Designing a minibinder against a Legionellales thioredoxin

Target sequence: MSKNMTAVNDSNFATEVLQAEVPVLVDFWAEWCGPCKALTPILEDVAALYPNVKFVKLNIDESTSTPAKHGIRAIPTLILFKDGEAKISKTGALTKSQLTSLLDENI

Starting binder, 88 residues: MLKIEFRKVKGWLVLEIEGLPEDFKEFEDEDGPFDYNVEKDENGKIKSITFTVLYEKEYIEKMKKRAKKIFKENGLEDKVKDKLEEIQ

Co-folded model of the target and the binder:
Amino acid sequence: MSKNMTAVNDSNFATEVLQAEVPVLVDFWAEWCGPCKALTPILEDVAALYPNVKFVKLNIDESTSTPAKHGIRAIPTLILFKDGEAKISKTGALTKSQLTSLLDENI
Amino acid sequence: MLKIEFRKVKGWLVLEIEGLPEDFKEFEDEDGPFDYNVEKDENGKIKSITFTVLYEKEYIEKMKKRAKKIFKENGLEDKVKDKLEEIQ
């Protein structure tokens, strides 16, 4: 399987992210958000470097509850979850180097 | 010349600024702004900058302040100020 990122939504966020046994990086995005879509290939490249981290995407048009609960006010936004807790949140697109630094410092 | 457009999309504000001068510089503060994105050309020069924020007064005002600061540091604040004030 060549899946580096999977989709999550309000229905499965708890099981796929909060209850995961590995760190989970969540990408909050929308189809109409150009910078969000430009971030996707960067996330795919980095995901290949971190097989011990789960990378998921949440479409904010399809799920409104989870973004509100986590205070999403700008997109794209990345939140790293570990042991059911949000460890760090970054808004705006990150470079590959910024993303690898974020992961190395927090996983 | 700068082209400044904004639109509302499903409860979000998108502000796009294009036509940036070739010497335009983005913010390099480590704590710096992660609520905008830049598009670069093949030579690494910044062609456009986009803000995408929740359409609520507090977040719109924070976005306006950040945009004014970035453009002030590039000597372009007067070019964006009036258009930013149009955003409700």
């Amino acid at each position: 399987m060549s899946k580096n990122m999977t989709a999550v939504n309000d229905s499965n966020f708890a099981t796929e992210v909060l209850q995961a046994e590995v760190p989970v990086l969540v990408d909050f995005w929308a189809e109409w958000c150009g910078p969000c879509k430009a971030l996707t290939p960067i996330l795919e490249d980095v995901a290949a470097l971190y097989p011990n981290v789960k990378f998921v995407k949440l479409n904010i048009d399809e799920s409104t509850s989870t973004p509100a609960k986590h205070g999403i006010r700008a997109i794209p936004t990345l939140i790293l979850f570990k042991d059911g807790e949000a460890k760090i949140s970054k808004t705006g697109a990150l470079t590959k180097s910024q993303l690898t630094s974020l992961l190395d410092e927090n996983i | 010349m700068l082209k400044i457009e904004f639109r509302k999309v499903k409860g979000w504000l998108v502000l796009e600024i294009e036509g940036l001068p070739e010497d335009f510089k983005e913010f390099e503060d480590e704590d710096g702004p992660f609520d905008y994105n830049v598009e670069k050309d093949e030579n690494g020069k910044i062609k456009s900058i986009t803000f995408t924020v929740l359409y609520e007064k507090e977040y719109i005002e924070k976005m306006k302040k950040r945009a004014k600061k970035i453009f002030k540091e590039n000597g372009l604040e007067d070019k964006v100020k009036d258009k930013l004030e149009e955003i409700q």

The site on this thioredoxin, from an unclassified Legionellales, comprised Trp32, Cys33 and Pro35, the loop residues Ile60 and Asp61, the loop from Ile72 to Pro76, and the stretch from Lys90 to Ala93. The binder's fourth strand paired with the backbone of target Arg73 and Ile75, while binder Val9, Trp12 and Val14 gathered around target Trp32. All structures and binding effects here were computed rather than measured, and may be mistaken. Each step modified the baseline, meaning the best design so far, and was compared with it.

The first step was Y59K, in the binder's first helix, where Tyr59 rested against target Arg73. The predicted effect was strongly negative. No reliable pose emerged, plausibly because lysine put a positive charge directly against the arginine.

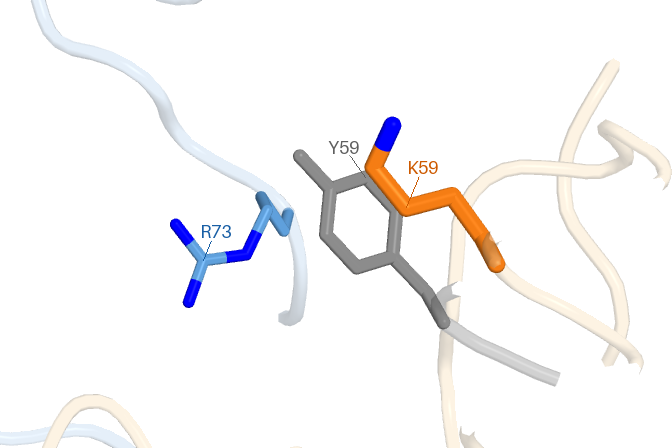
Y59K beside target Arg73, with the old side chain gray, the new one orange and the target blue. Dashes in these pictures mark polar contacts in a single prediction; the description keeps to bonds found in a majority of the models.

Y59D replaced the same tyrosine against Arg73. This was expected to enhance affinity greatly, and it became the baseline. Asp59 kept the packing and added a salt bridge, so charge complementarity was the likely reason.

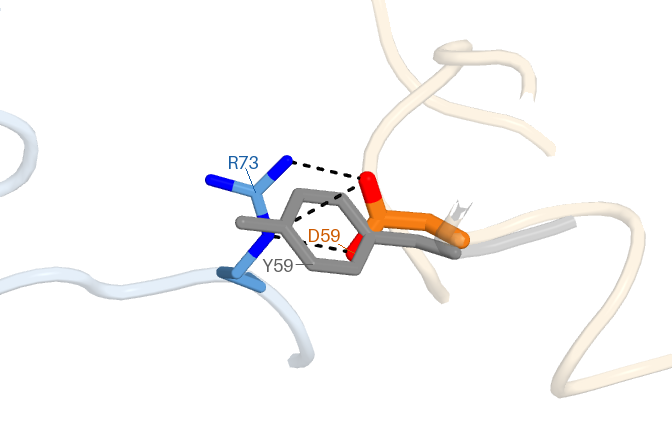
Y59D with target Arg73.

S48K/T52I/D59Y changed Ser48, which had no steady contact, the bridging Asp59, and Thr52, which packed on target Trp32 and Ile75 from the fourth strand. The predicted effect was neutral, and the baseline stayed. The salt bridge vanished, but Ile52 also reached target Cys33 and Pro35, and binder Phe34 gained a hydrogen bond to the backbone of target Thr91. These gains may have offset the loss.

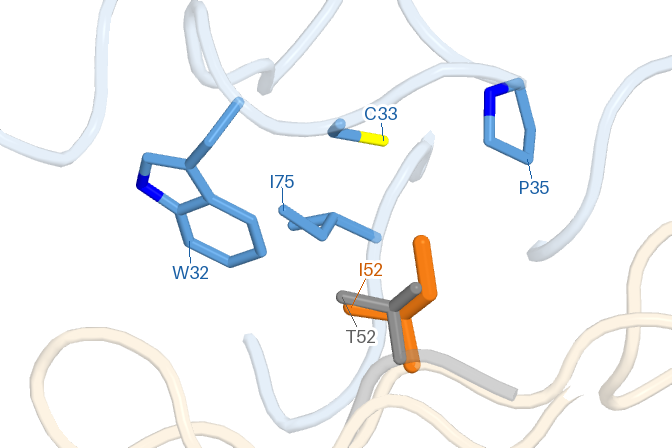
T52I among target Trp32, Cys33, Pro35 and Ile75.

In V9R/L54V, the old valine touched target Trp32, and the leucine lay against Arg73 while pairing with its backbone. The calculation disfavored the pair. Both new residues kept those contacts, but binder Lys10 lost its salt bridge to target Asp61, perhaps disturbed by the neighboring arginine.

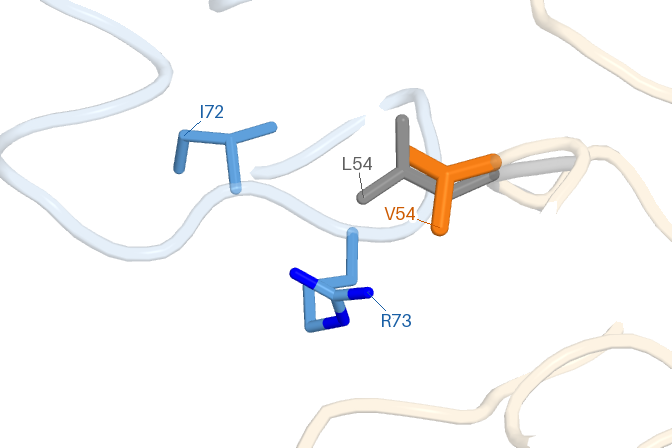
L54V near target Ile72 and Arg73.

K10A removed that loop lysine, the partner of Asp61, on its own. It was predicted to destabilize the complex. Alanine only grazed target Trp32 and Asp61, suggesting that the ion pair had been contributing.

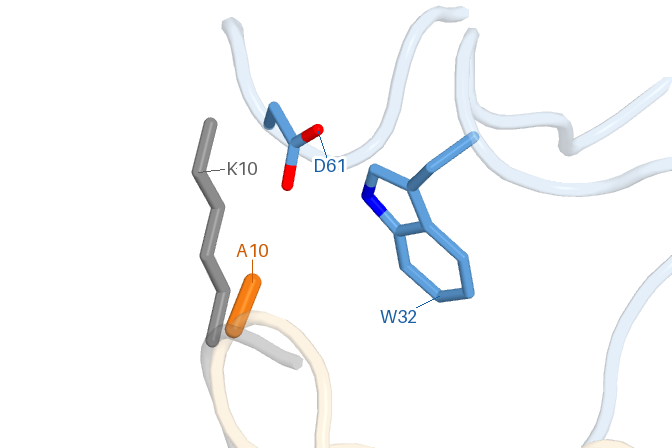
K10A with target Trp32 and Asp61.

F34G/D82E altered Phe34, a loop residue that in this baseline just brushed target Thr91 and Gly92, and Asp82, away from the interface. Predicted affinity was about the same, so neither was kept. Gly34 still skimmed Thr91, and the ring had apparently added little.

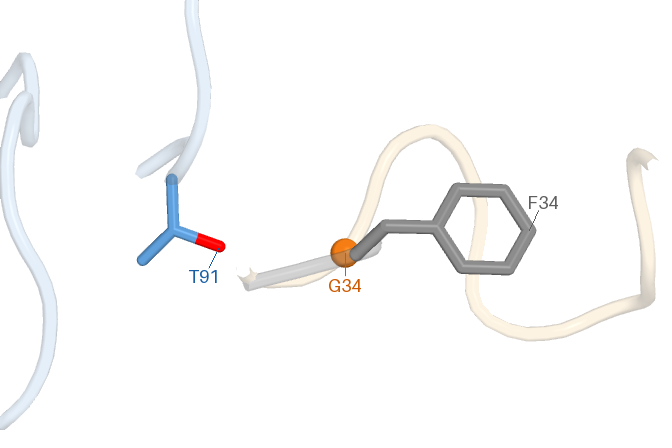
F34G next to target Thr91.

D35L replaced a loop aspartate in faint contact with target Ala74 and Thr91. The computed effect was neutral, leaving the baseline in place. Leucine made the same faint contacts and seemed to find no surface to bury itself against.

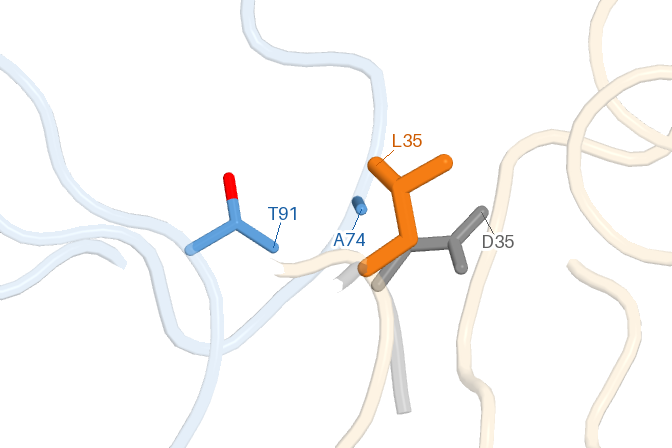
D35L near target Ala74 and Thr91.

D59H exchanged the aspartate paired with target Arg73. It was computed to be highly unfavorable. Histidine still lay against the arginine but formed no salt bridge, which again pointed to the value of a negative charge there.

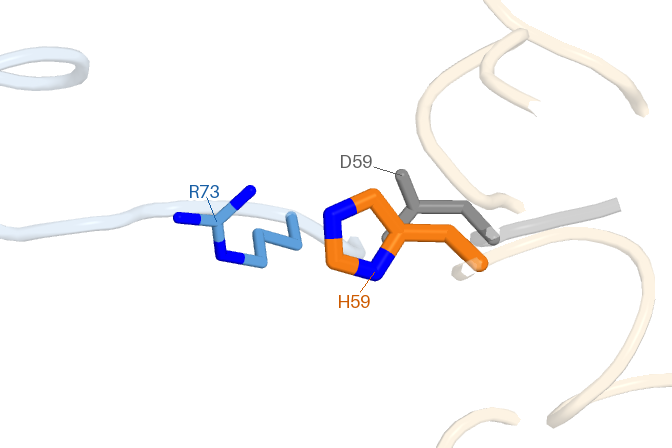
D59H beside target Arg73.

P33A/V53S changed a loop proline that grazed target Lys90 and a fourth-strand valine that grazed Arg73 and Ala74. The combination was expected to reduce affinity. Ala33 packed on Lys90, but binder Trp12 lost target Ile75, while binder Thr52 lost Trp32 and traded its backbone pairing with Ile75 for a side-chain hydrogen bond. Serine favors strands less than valine does and may have loosened this edge.

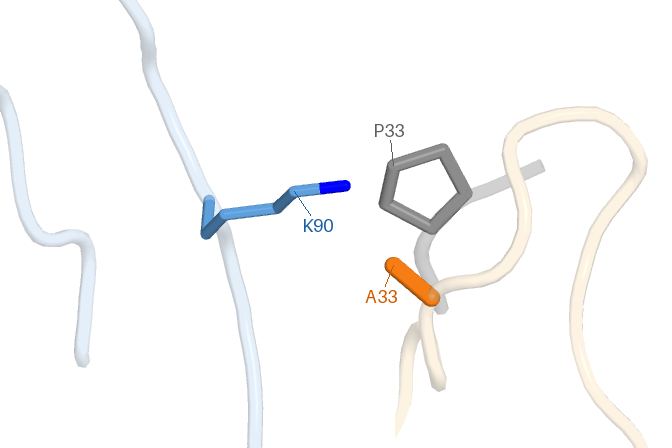
P33A with target Lys90.

V9I/N37D/L54H involved Val9 on target Trp32, Leu54 on Arg73, and third-strand Asn37, which touched target Pro35 and Gly92 and hydrogen-bonded to the Ala93 backbone. The calculation strongly disfavored it. All these contacts survived, and His54 added a bond to the backbone of target Ile72, so the contacts did not explain the result.

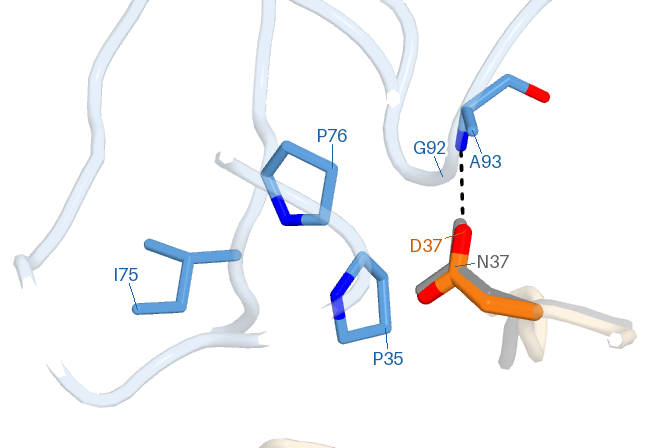
N37D among target Pro35, Ile75, Pro76, Gly92 and Ala93.

T52V/E58K replaced the threonine on target Trp32 and Ile75 and a helix glutamate with no steady contact. The predicted effect was positive, and this became the baseline. Val52 retained the packing and backbone pairing, while Lys58 brought a like charge near Arg73. Swapping a hydroxyl for a methyl against nonpolar residues was the likelier benefit, although neither replacement was tried alone.

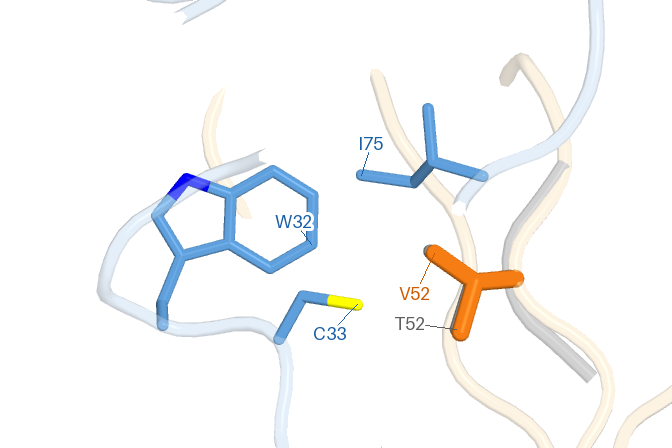
T52V with target Trp32, Cys33 and Ile75.

R66Q/E73D changed two residues of the binder's first helix, neither in steady contact with the target. The calculation was indifferent, and they were not retained. Both stayed off the interface, and new packing of binder Asp35 on target Ala74 brought no evident benefit.

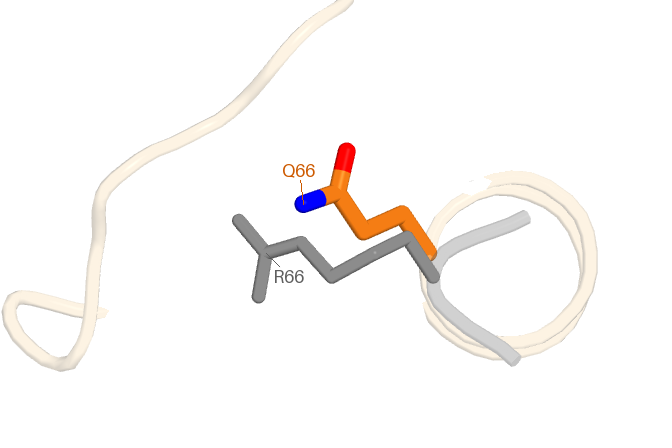
R66Q, with no target residue close enough to be drawn.

V52F/L54Q/E56F replaced the two strand residues paired with target Ile75 and Arg73, plus a loop glutamate that grazed Arg73. It was predicted to destabilize the complex severely. The pose became uncertain. Phenylalanine may have been too bulky at position 52, though the other replacements could have contributed.

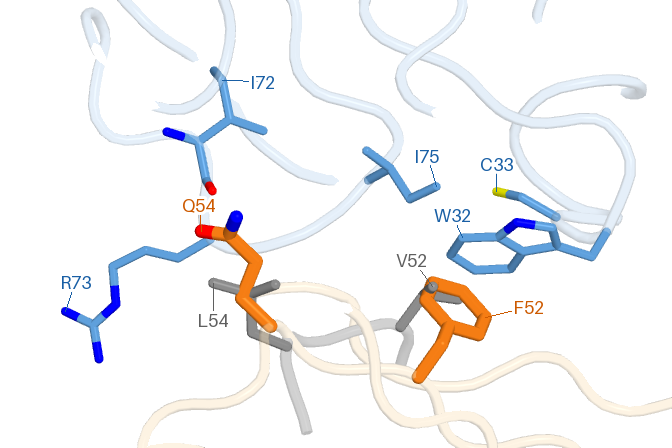
V52F and L54Q with target Trp32, Cys33, Ile72, Arg73 and Ile75.

F27P/F34N changed loop residues Phe27, with no steady contact, and Phe34, which brushed target Thr91. Expected affinity was essentially unchanged, as was the baseline. Asn34 touched Thr91 just as lightly, fitting the earlier tolerance of glycine.

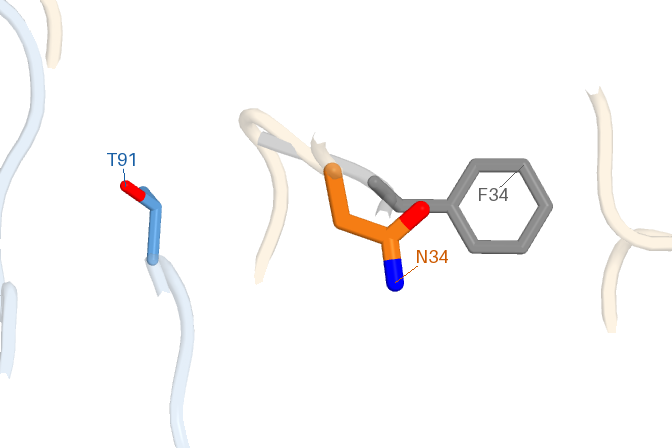
F34N next to target Thr91.

P33Q/F34I/K58Y altered Pro33, by then packed on target Lys90, Phe34 by Thr91, and Lys58 near Arg73. The set was computed to be favorable and became the baseline. Gln33 hydrogen-bonded to Lys90, Ile34 made a backbone hydrogen bond with it, and Tyr58 merely brushed Arg73. Either the new bonds or relief of charge repulsion could have been responsible.

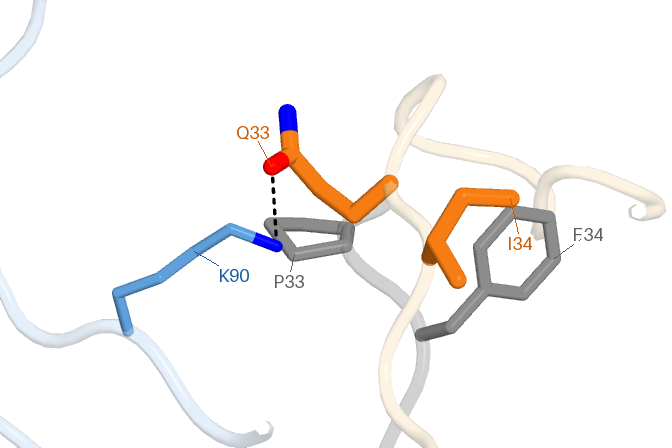
F34I and P33Q with target Lys90.

Q33L/L54I/E56G replaced the glutamine bonded to target Lys90, the leucine on Arg73 and the glutamate grazing Arg73. The predicted effect was negative. Ile54 kept the leucine's contacts, but Leu33 could not make the hydrogen bond, Gly56 fell out of contact, and binder Asp59 no longer packed on Arg73. These losses probably added up.

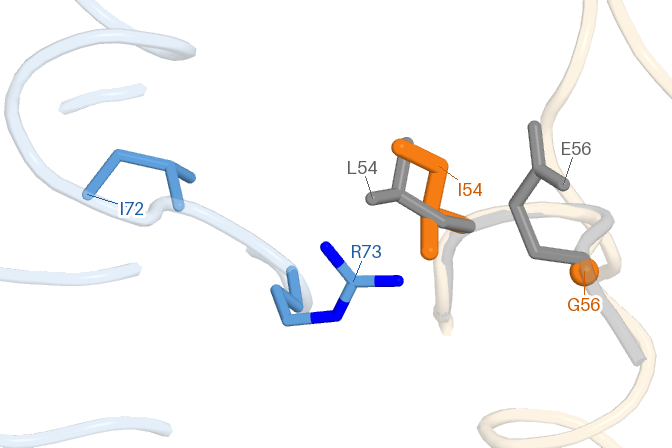
L54I and E56G near target Ile72 and Arg73.

K10R/L54G changed the partner of target Asp61 and the leucine on Arg73. It was expected to reduce affinity sharply. Arg10 preserved the salt bridge, whereas Gly54 kept only the backbone bond. Lost packing and a more flexible strand made glycine the likelier cause.

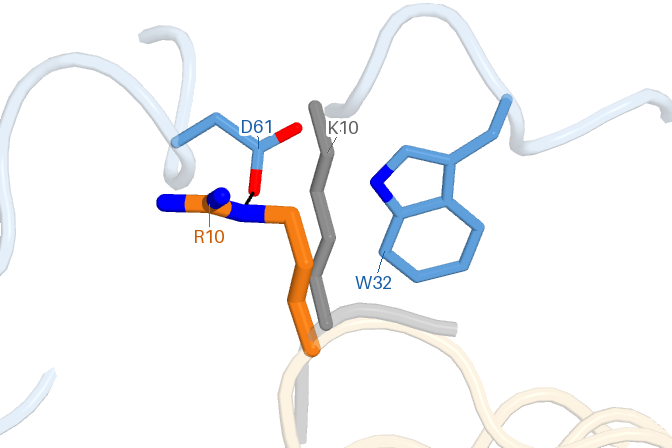
K10R with target Trp32 and Asp61.

V9S/N37G/V53I affected Val9 on target Trp32, Asn37 on Pro35 and the Ala93 backbone, and Val53, which skimmed Arg73 and Ala74. This was computed to be very unfavorable. No dependable pose was found, possibly because shrinking residues 9 and 37 removed support from two parts of the site at once.

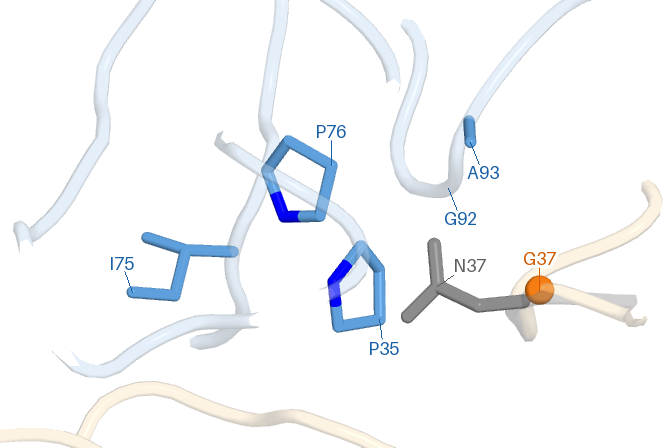
N37G, laid onto the earlier design's pose, with target Pro35, Ile75, Pro76, Gly92 and Ala93.

Q33E/I34P/D59Y replaced both residues bonded to target Lys90 and the aspartate bridging to Arg73. The calculation disfavored it heavily. Glu33 formed its own salt bridge with Arg73 and binder Trp12 reached target Ile72, but Pro34 only grazed Ala74 and Thr91. That apparently could not repay losing the Lys90 bonds and the Asp59 bridge.

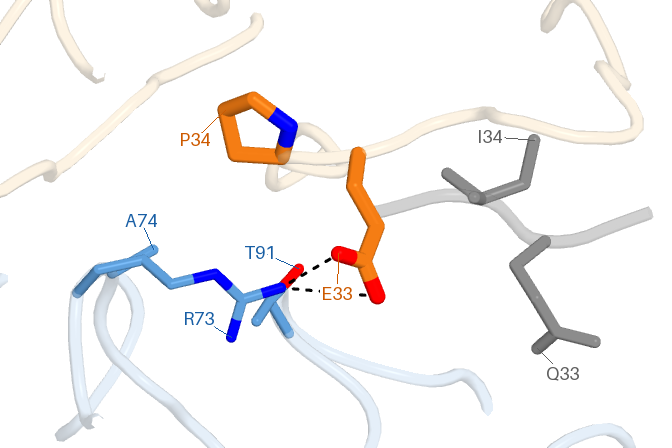
Q33E and I34P with target Arg73, Ala74 and Thr91, the old binder laid onto the new pose.

The best design carried P33Q/F34I/T52V/E58Y/Y59D relative to the start. It had a confidently modelled interface and was expected to bind far better.

Final sequence: MLKIEFRKVKGWLVLEIEGLPEDFKEFEDEDGQIDYNVEKDENGKIKSITFVVLYEKYDIEKMKKRAKKIFKENGLEDKVKDKLEEIQ

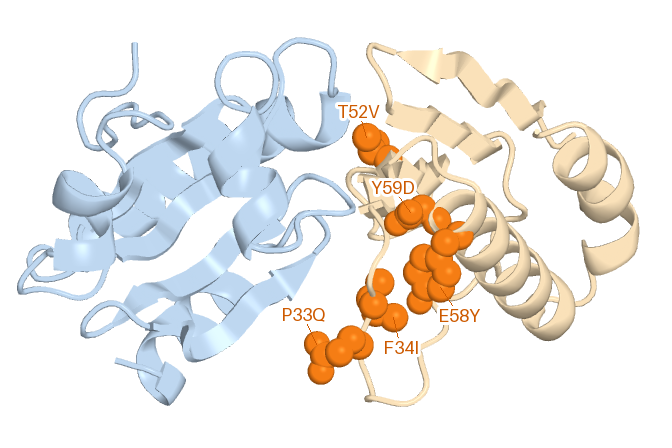
The final complex, with the target pale blue, the binder pale orange and side chains that differ from the start as orange spheres.

For this target, the predictions favored complementary charges: aspartate at binder position 59 for target Arg73, and lysine at 10 for target Asp61. Single replacements supported both. Between them, the modelled interface rested on backbone pairing through binder residues 52 and 54, with a modest branched hydrophobe at 52 and preferably leucine at 54, although that leucine was never replaced alone. Binder Val9, Trp12 and Val14 provided nonpolar cover for target Trp32, while binder Asn37 and Thr50 met target Pro35, with Asn37 also bonding to the Ala93 backbone. Near target Lys90, the calculation favored a loop able to form hydrogen bonds, as with Gln33 and Ile34.

The predictions argued against lysine or histidine at binder position 59 and alanine at 10. Less certainly, since they came in combinations, they also argued against an aromatic at 52, serine at 9 or 53, and glycine at 37 or 54. Replacements away from the interface offered no evident predicted gain.